User: The target is an acyl carrier protein from Cyanobacteriota: MNTFESIQNTIYDVILMVIPYIEPEELQEDTDIFSLGLDSVNAMRLILHLQTEFGIGFGTADINFENFKTIANIARTVEQKVMLEMVSV

The starting design is an 89-residue minibinder: SLSEEEIRKFRFIKGAVLAFALNILKDNPGEPDEKIVDMILDNLDEAKENSKKKGDEPDIKFVEAIIENLKKVGPDDLDAFLAYLKSPA

Structure prediction before any mutation:
């Protein structure tokens, strides 16, 4: 059940897990994630957890500032990758 | 001289490189450290080329800076590579 909304909710939960010092109220679908004080270890954990949660692999073309700026942008990227994994099987 | 926004972006790119490095280690068990380092650097060269195709000049700048710093730390020293990627910017 990977609706766009369910993808966003999973990403929300992952971000709160990897950045435990933010308040849930600070995080909306359009919040600039980079403003939340993401360090390199937390960024790495975010990327790896998303790969595990959705069964996808991010390539070098997928990980950029625009794609990871907000929950909504990450969800669109995940949705695209999930579709590509289904086709390429 | 880096702005607050640039520091946040730099940390994200370091995190992405760290995620790729950990995936390379996972996918290549038993390979010597110098080969893993070469694979990491090859991945960064690919990321740089992808950014050039998209015209994402700021992303290219951060990837180039990470490549240069990794070469300074120890181009054949995997532990030094990983320590740099985990460190604050």
């Amino acid at each position: 059940m990977n609706t766009f909304e369910s993808i966003q909710n999973t990403i929300y939960d992952v971000i709160l897990m990897v950045i435990p010092y933010i308040e849930p109220e600070e995080l909306q679908e359009d919040t600039d994630i980079f403003s939340l004080g993401l360090d390199s270890v937390n960024a790495m954990r975010l990327i790896l957890h998303l790969q595990t949660e959705f069964g996808i692999g991010f390539g070098t073309a997928d990980i950029n500032f625009e794609n990871f700026k907000t929950i909504a942008n990450i969800a669109r990227t995940v949705e695209q990758k999930v579709m590509l994994e289904m086709v390429s099987v | 001289s880096l702005s607050e926004e640039e520091i946040r972006k730099f940390r994200f790119i370091k995190g992405a490189v760290l995620a790729f490095a950990l995936n390379i280690l996972k996918d290549n068990p038993g390979e010597p450290d110098e080969k893993i380092v070469d694979m990491i650097l090859d991945n960064l060269d690919e990321a740089k080329e992808n950014s050039k195709k998209k015209g994402d000049e700021p992303d290219i700048k951060f990837v180039e800076a990470i490549i240069e710093n990794l070469k300074k730390v120890g181009p054949d020293d995997l532990d030094a590579f990983l320590a740099y990627l985990k460190s604050p910017a």

Where do they meet?

Advisor: Mostly on the target's helices, where F34, M44, I47, L48, F65 and F68 form a hydrophobic surface with loop residue I63. The binder's first helix lies across it, its second meets target T60 and A61, its third reaches target F65, and its fourth hydrogen-bonds to target S40. All structures and outcomes here are computed, not measured.

User: The first trial is D59R. I claim it binds better than the starting design. Do you agree?

Advisor: I agree, it is predicted to bind better. In the binder's third helix, D59 rests against target F65, whereas the longer arginine hydrogen-bonds to the backbone of target T60 and I63. Positive charge may also suit this acidic target. Binder R8 loses target F34 and binder K54 loses its bond to target A61, but D59R becomes the baseline.

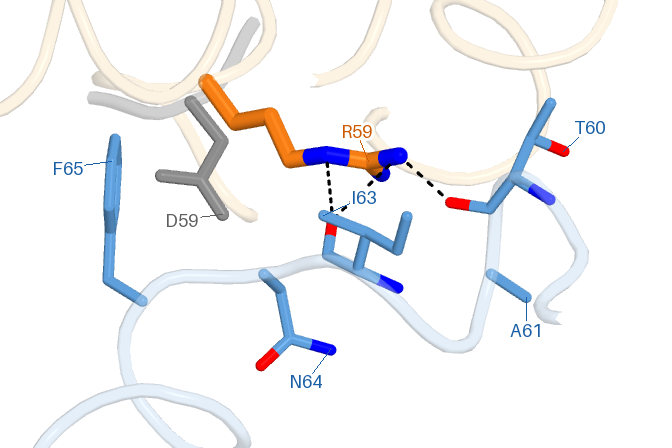
D59R near target T60, I63 and F65, with the old side chain gray, the new one orange and target residues blue. Throughout, dashed lines are the polar contacts of just the one model drawn; the description keeps to bonds found in a majority of the models.

User: Does R59T weaken or strengthen binding?

Advisor: Neither; predicted binding holds steady. Threonine gives up arginine's hydrogen bonds and only grazes target I63 and F65, while binder K54 regains its bond to target A61. Perhaps that compensates, or removing aspartate matters more than adding arginine. The baseline keeps R59.

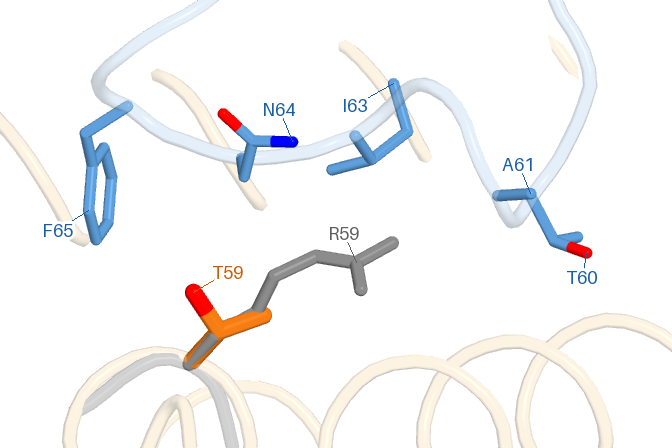
R59T beside target T60, I63 and F65.

User: If the baseline acquires F12I+L18E+L85I, which way would binding move?

Advisor: Sharply downward in the prediction, with no reliable pose. In the baseline's first helix, F12 nestles among target F34, I63, F65 and F68, and L18 covers target M44. In the fourth, L85 bonds through its backbone to target S40. Losing the ring or putting charge against methionine could each be costly, but this trial cannot separate them.

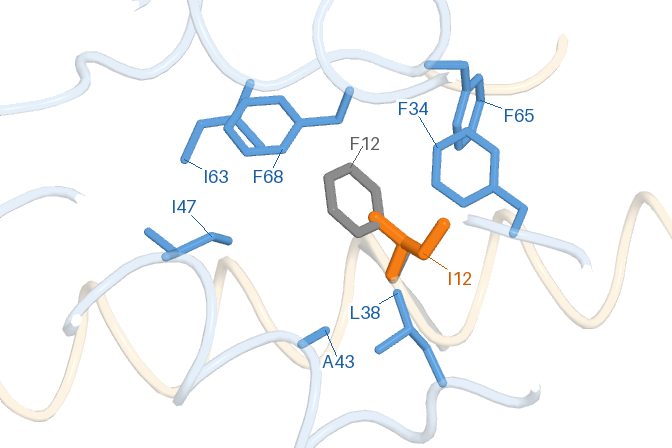
F12I laid onto the earlier pose, among target F34, I63, F65 and F68.

User: Is R11M+F12M+K54L an upgrade?

Advisor: No, a predicted downgrade. Binder M11 extends arginine's contact with target D39 to L38 and S40, but has no charge. Binder M12 keeps target F34 and F68 and adds L38 and I47, yet loses I63 and F65. Binder K54's faint contact with target N64 disappears. Flexible methionine may replace the ring poorly, though any of the three could contribute.

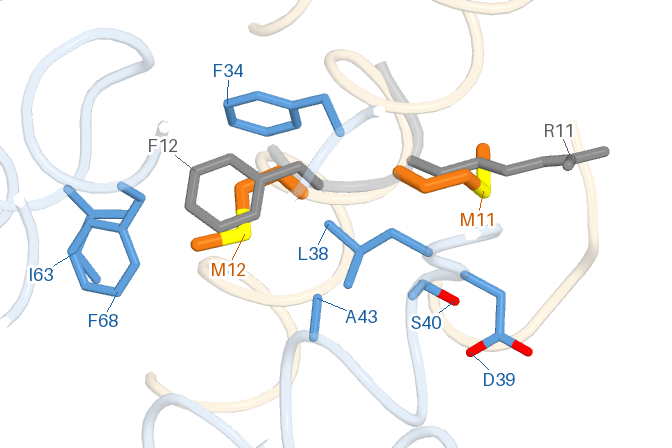
F12M and R11M near target F34, L38, D39 and F68.

User: Does N23Q outperform the baseline?

Advisor: No, they are predicted to perform alike. At this first-helix position, both amides only brush target L48 and Q51, so the extra length seems to offer nothing. N23 stays.

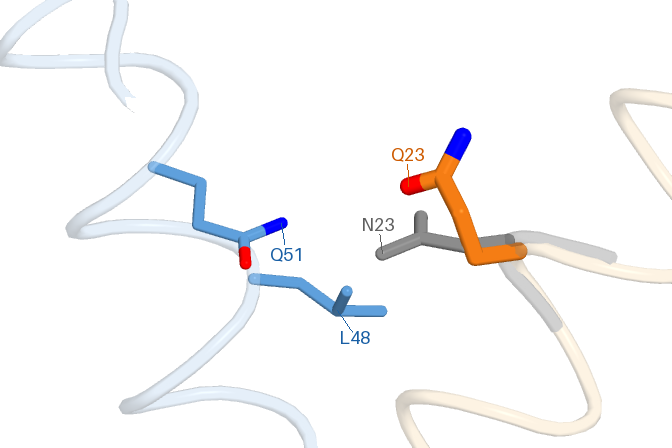
N23Q beside target L48 and Q51.

User: What's the likely effect of I13V+N43A+K48L?

Advisor: Likely no real change in predicted binding. In the first helix, valine preserves isoleucine's contact with target F65. In the second, position 43 skims target T60 and position 48 has no lasting contact, before or after. The baseline is unchanged.

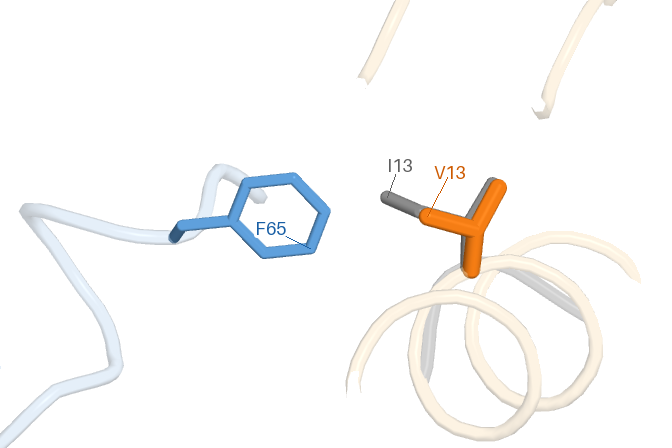
I13V beside target F65.

User: I claim R8K+N50H+R59D binds better than the baseline. Agree or disagree?

Advisor: I disagree; it is predicted to bind worse. Binder position 8 shifts from target S35 to F34. Binder H50, in the second helix, still touches target A61 but lacks asparagine's hydrogen bond to T60. Binder D59 trades arginine's backbone bonds for contact with target F65. That reversal is a plausible culprit given the first trial, though it is not isolated here.

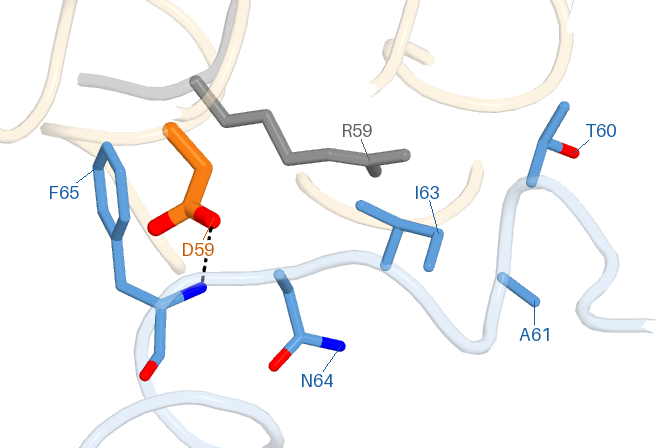
R59D near target T60, I63 and F65.

User: Does R11K+F12Y+E46G weaken or strengthen binding?

Advisor: It greatly weakens predicted binding, leaving no trustworthy pose. In the baseline, R11 meets target D39, F12 sits in the hydrophobic patch, and E46 grazes target T60. Tyrosine may bring a hydroxyl into nonpolar surroundings, and glycine could loosen the binder's second helix, but both explanations are inferences.

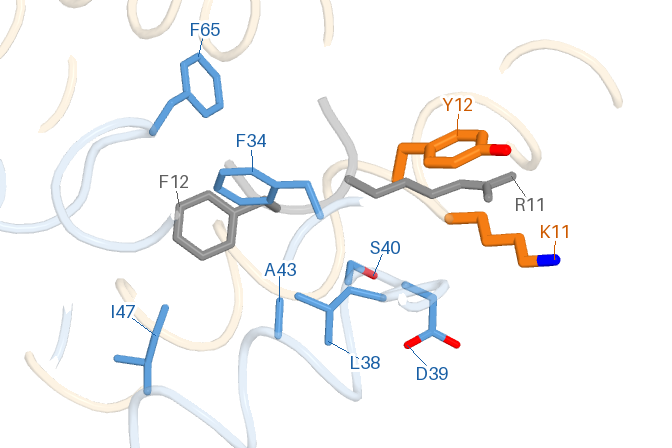
F12Y and R11K laid onto the earlier pose, near target F34, D39 and F65.

User: Suppose the baseline acquires K9E. Where would binding go?

Advisor: Downward, the prediction says. Both side chains touch target F65 from the first helix, but binder I13 and F62 lose that ring, and binder R11 loses target D39. New contacts from binder E5, R8 and F12 apparently fail to compensate. Glutamate may be unwelcome near target E66, so K9 stays.

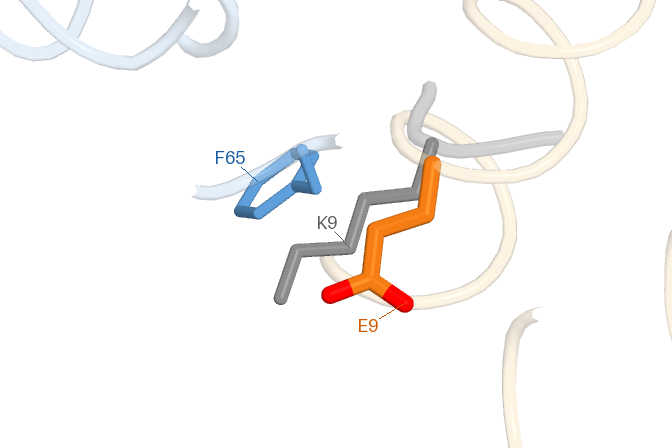
K9E beside target F65.

User: Is K9A+N50K+L85M an upgrade?

Advisor: No, a large predicted downgrade. Binder A9 still touches target F65, and binder M85 keeps the backbone bond to target S40. Binder K50 retains target A61 but loses the hydrogen bond to T60. Binder I13 also leaves target F65, and binder F20 leaves target G59 and T60. The interface seems to loosen in two places, with no single substitution clearly responsible.

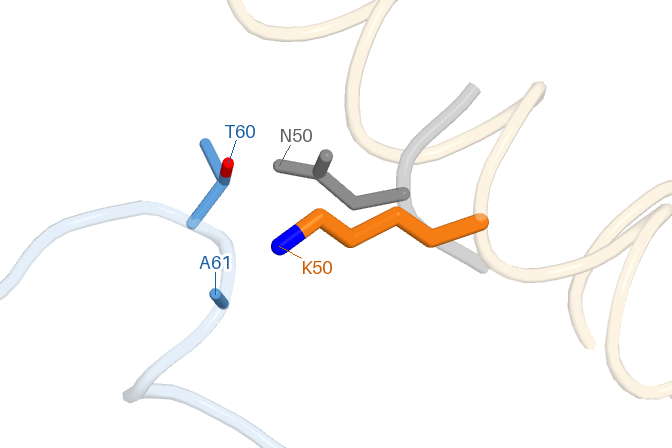
N50K beside target T60 and A61.

User: Does F12V+E46R+S87R outperform the baseline?

Advisor: No, it is predicted to underperform badly, and its pose is too uncertain to interpret. Binder E46 and loop residue S87 have only marginal baseline contacts, with target T60 and S40 respectively. Suspicion therefore falls on valine, probably too small to span the target residues that binder F12 reaches.

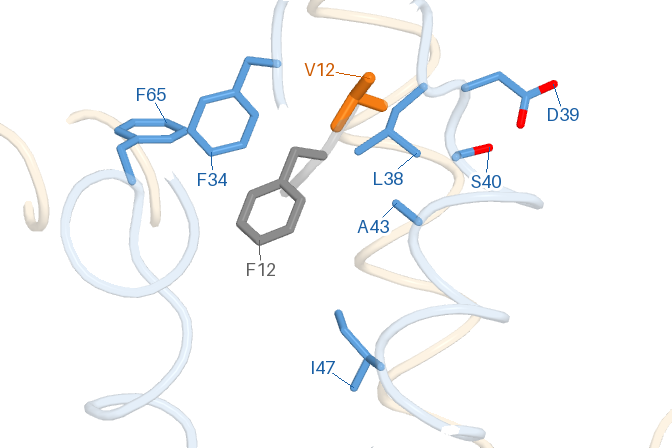
F12V laid onto the earlier pose, near target F34, I47 and F65.

User: What's the likely effect of K9E+K54E+R59E?

Advisor: Likely a loss in predicted binding. Binder E9 still meets target F65, while E54 drops lysine's faint contact with target N64. Binder E59 exchanges arginine's bonds for contact with target N64 and F65, including a backbone bond to F65. Binder A16 loses target I63. Charge repulsion is plausible, but K9E is unfavorable alone, so the other substitutions' share is unclear.

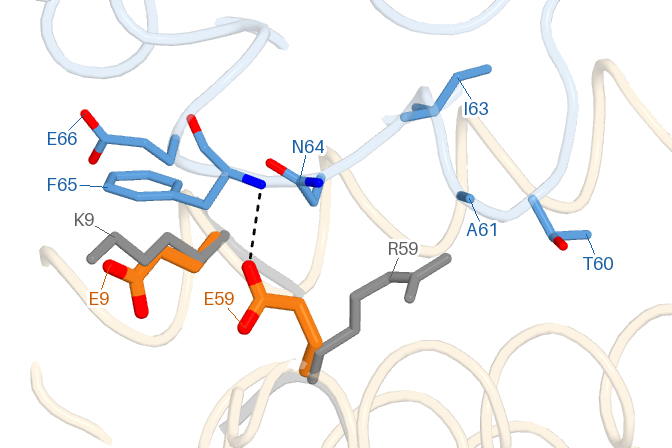
R59E and K9E near target N64, F65 and E66.

User: My claim is that K9T+F12W+N23Q beats the baseline. Do you agree?

Advisor: I disagree; predicted binding is far worse, with no dependable pose. N23Q is neutral alone, which points toward binder positions 9 and 12, both contacting target F65 in the baseline. Tryptophan may be too bulky for the space phenylalanine occupies, though losing lysine could also matter.

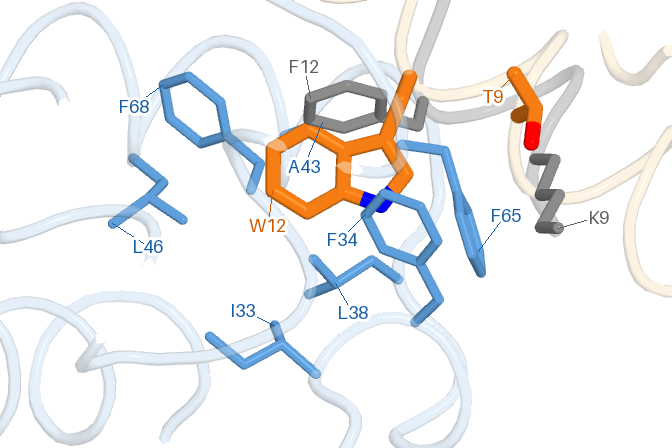
F12W and K9T near target F34, F65 and F68.

User: Does P32S+N50D+S87E weaken or strengthen binding?

Advisor: Neither, by prediction. In the binder's loops, position 32 remains without stable contact and position 87 still skims target S40. Binder D50 keeps target A61 but loses the hydrogen bond to T60. Perhaps offsetting that, binder K54 bonds to target A61's backbone and binder R59 reaches target N64. None of these substitutions is kept from this trial.

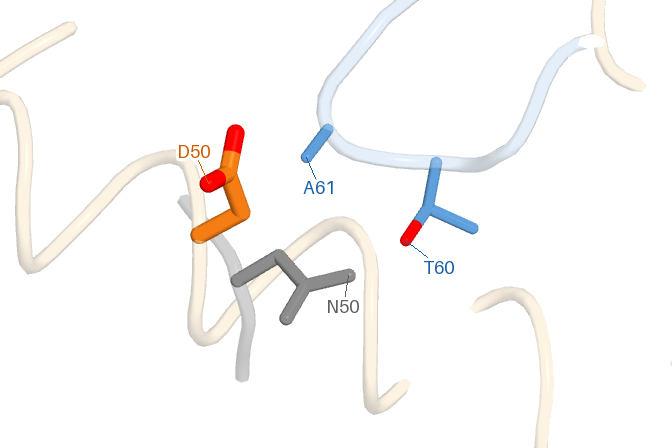
N50D beside target T60 and A61.

User: If the baseline acquires R8A+R11N+N50D, which way would binding move?

Advisor: Upward, according to the prediction. Binder position 8 moves from target S35 to F34, a hydrophobic neighbor suited to alanine. Where binder R11 touches just target D39, asparagine meets L38, D39 and S40 and hydrogen-bonds to L38's backbone. Binder D50 here bonds to both target T60 and the backbone of A61.

Binder F12 adds target L38 and I47, although binder A16 loses target I63 and binder F20 loses target G59 and T60. Shorter side chains may let the first helix settle closer, but no substitution earns the credit alone. All three enter the baseline.

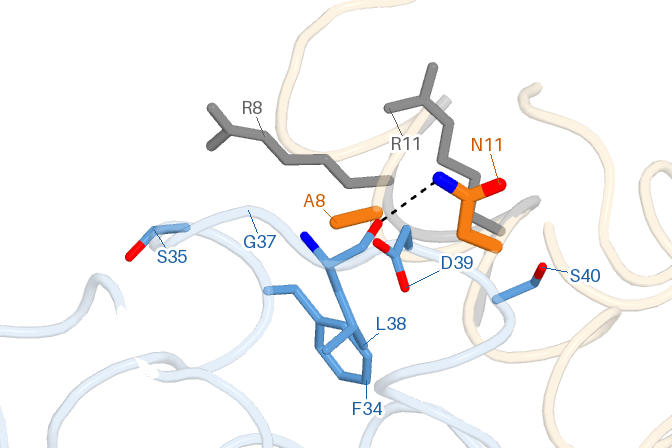
R11N and R8A near target F34, L38, D39 and S40.

User: Is I7V an upgrade?

Advisor: No, more of a predicted sidegrade. Neither side chain at this first-helix position holds a contact with the target. Binder R59 picks up target N64, with no evident benefit, and I7 stays.

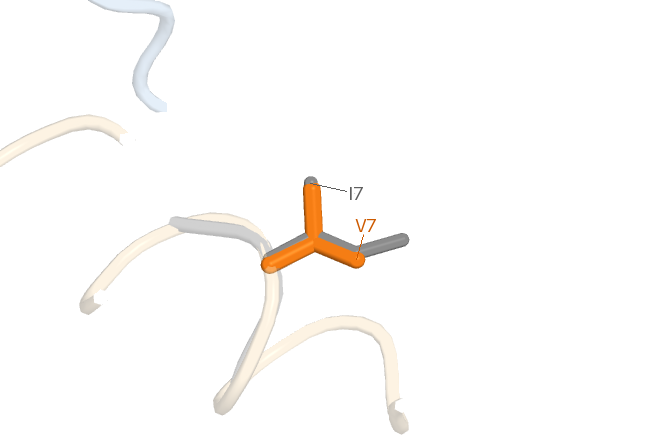
I7V, with no target residue close enough to be drawn.

User: Which design is best overall?

Advisor: The one carrying R8A+R11N+N50D+D59R, with a confidently modelled interface and far better predicted binding than the start: SLSEEEIAKFNFIKGAVLAFALNILKDNPGEPDEKIVDMILDNLDEAKEDSKKKGDEPRIKFVEAIIENLKKVGPDDLDAFLAYLKSPA

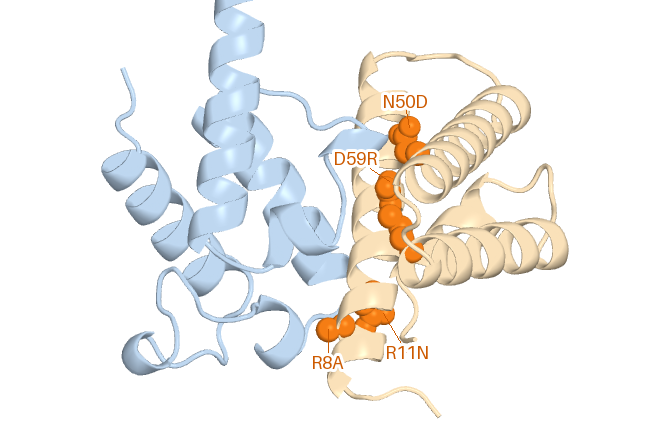
The final complex, with the target pale blue, the binder pale orange and side chains that differ from the start as orange spheres.

User: What does this target want from a binder?

Advisor: The predictions favor phenylalanine at binder position 12, against target F34, L38, I47, I63, F65 and F68. Every replacement fares worse, though always alongside other substitutions. Around it, the best design uses nonpolar L18, A19 and L22 to cover target M44, and K9, I13 and F62 to meet target F65.

At the edges, the predictions favor small A8 and hydrogen-bonding N11 and D50 as a set, with the polar pair reaching target L38, T60 and A61. Arginine suits binder position 59, though threonine does about as well, and the backbone of binder L85 and K86 engages target S40.

They argue against acidic residues at binder positions 9 and 59 and, less firmly, against lysine or histidine at 50. The substitutions tried at peripheral binder positions 7, 23, 32, 43 and 48 offer no predicted gain.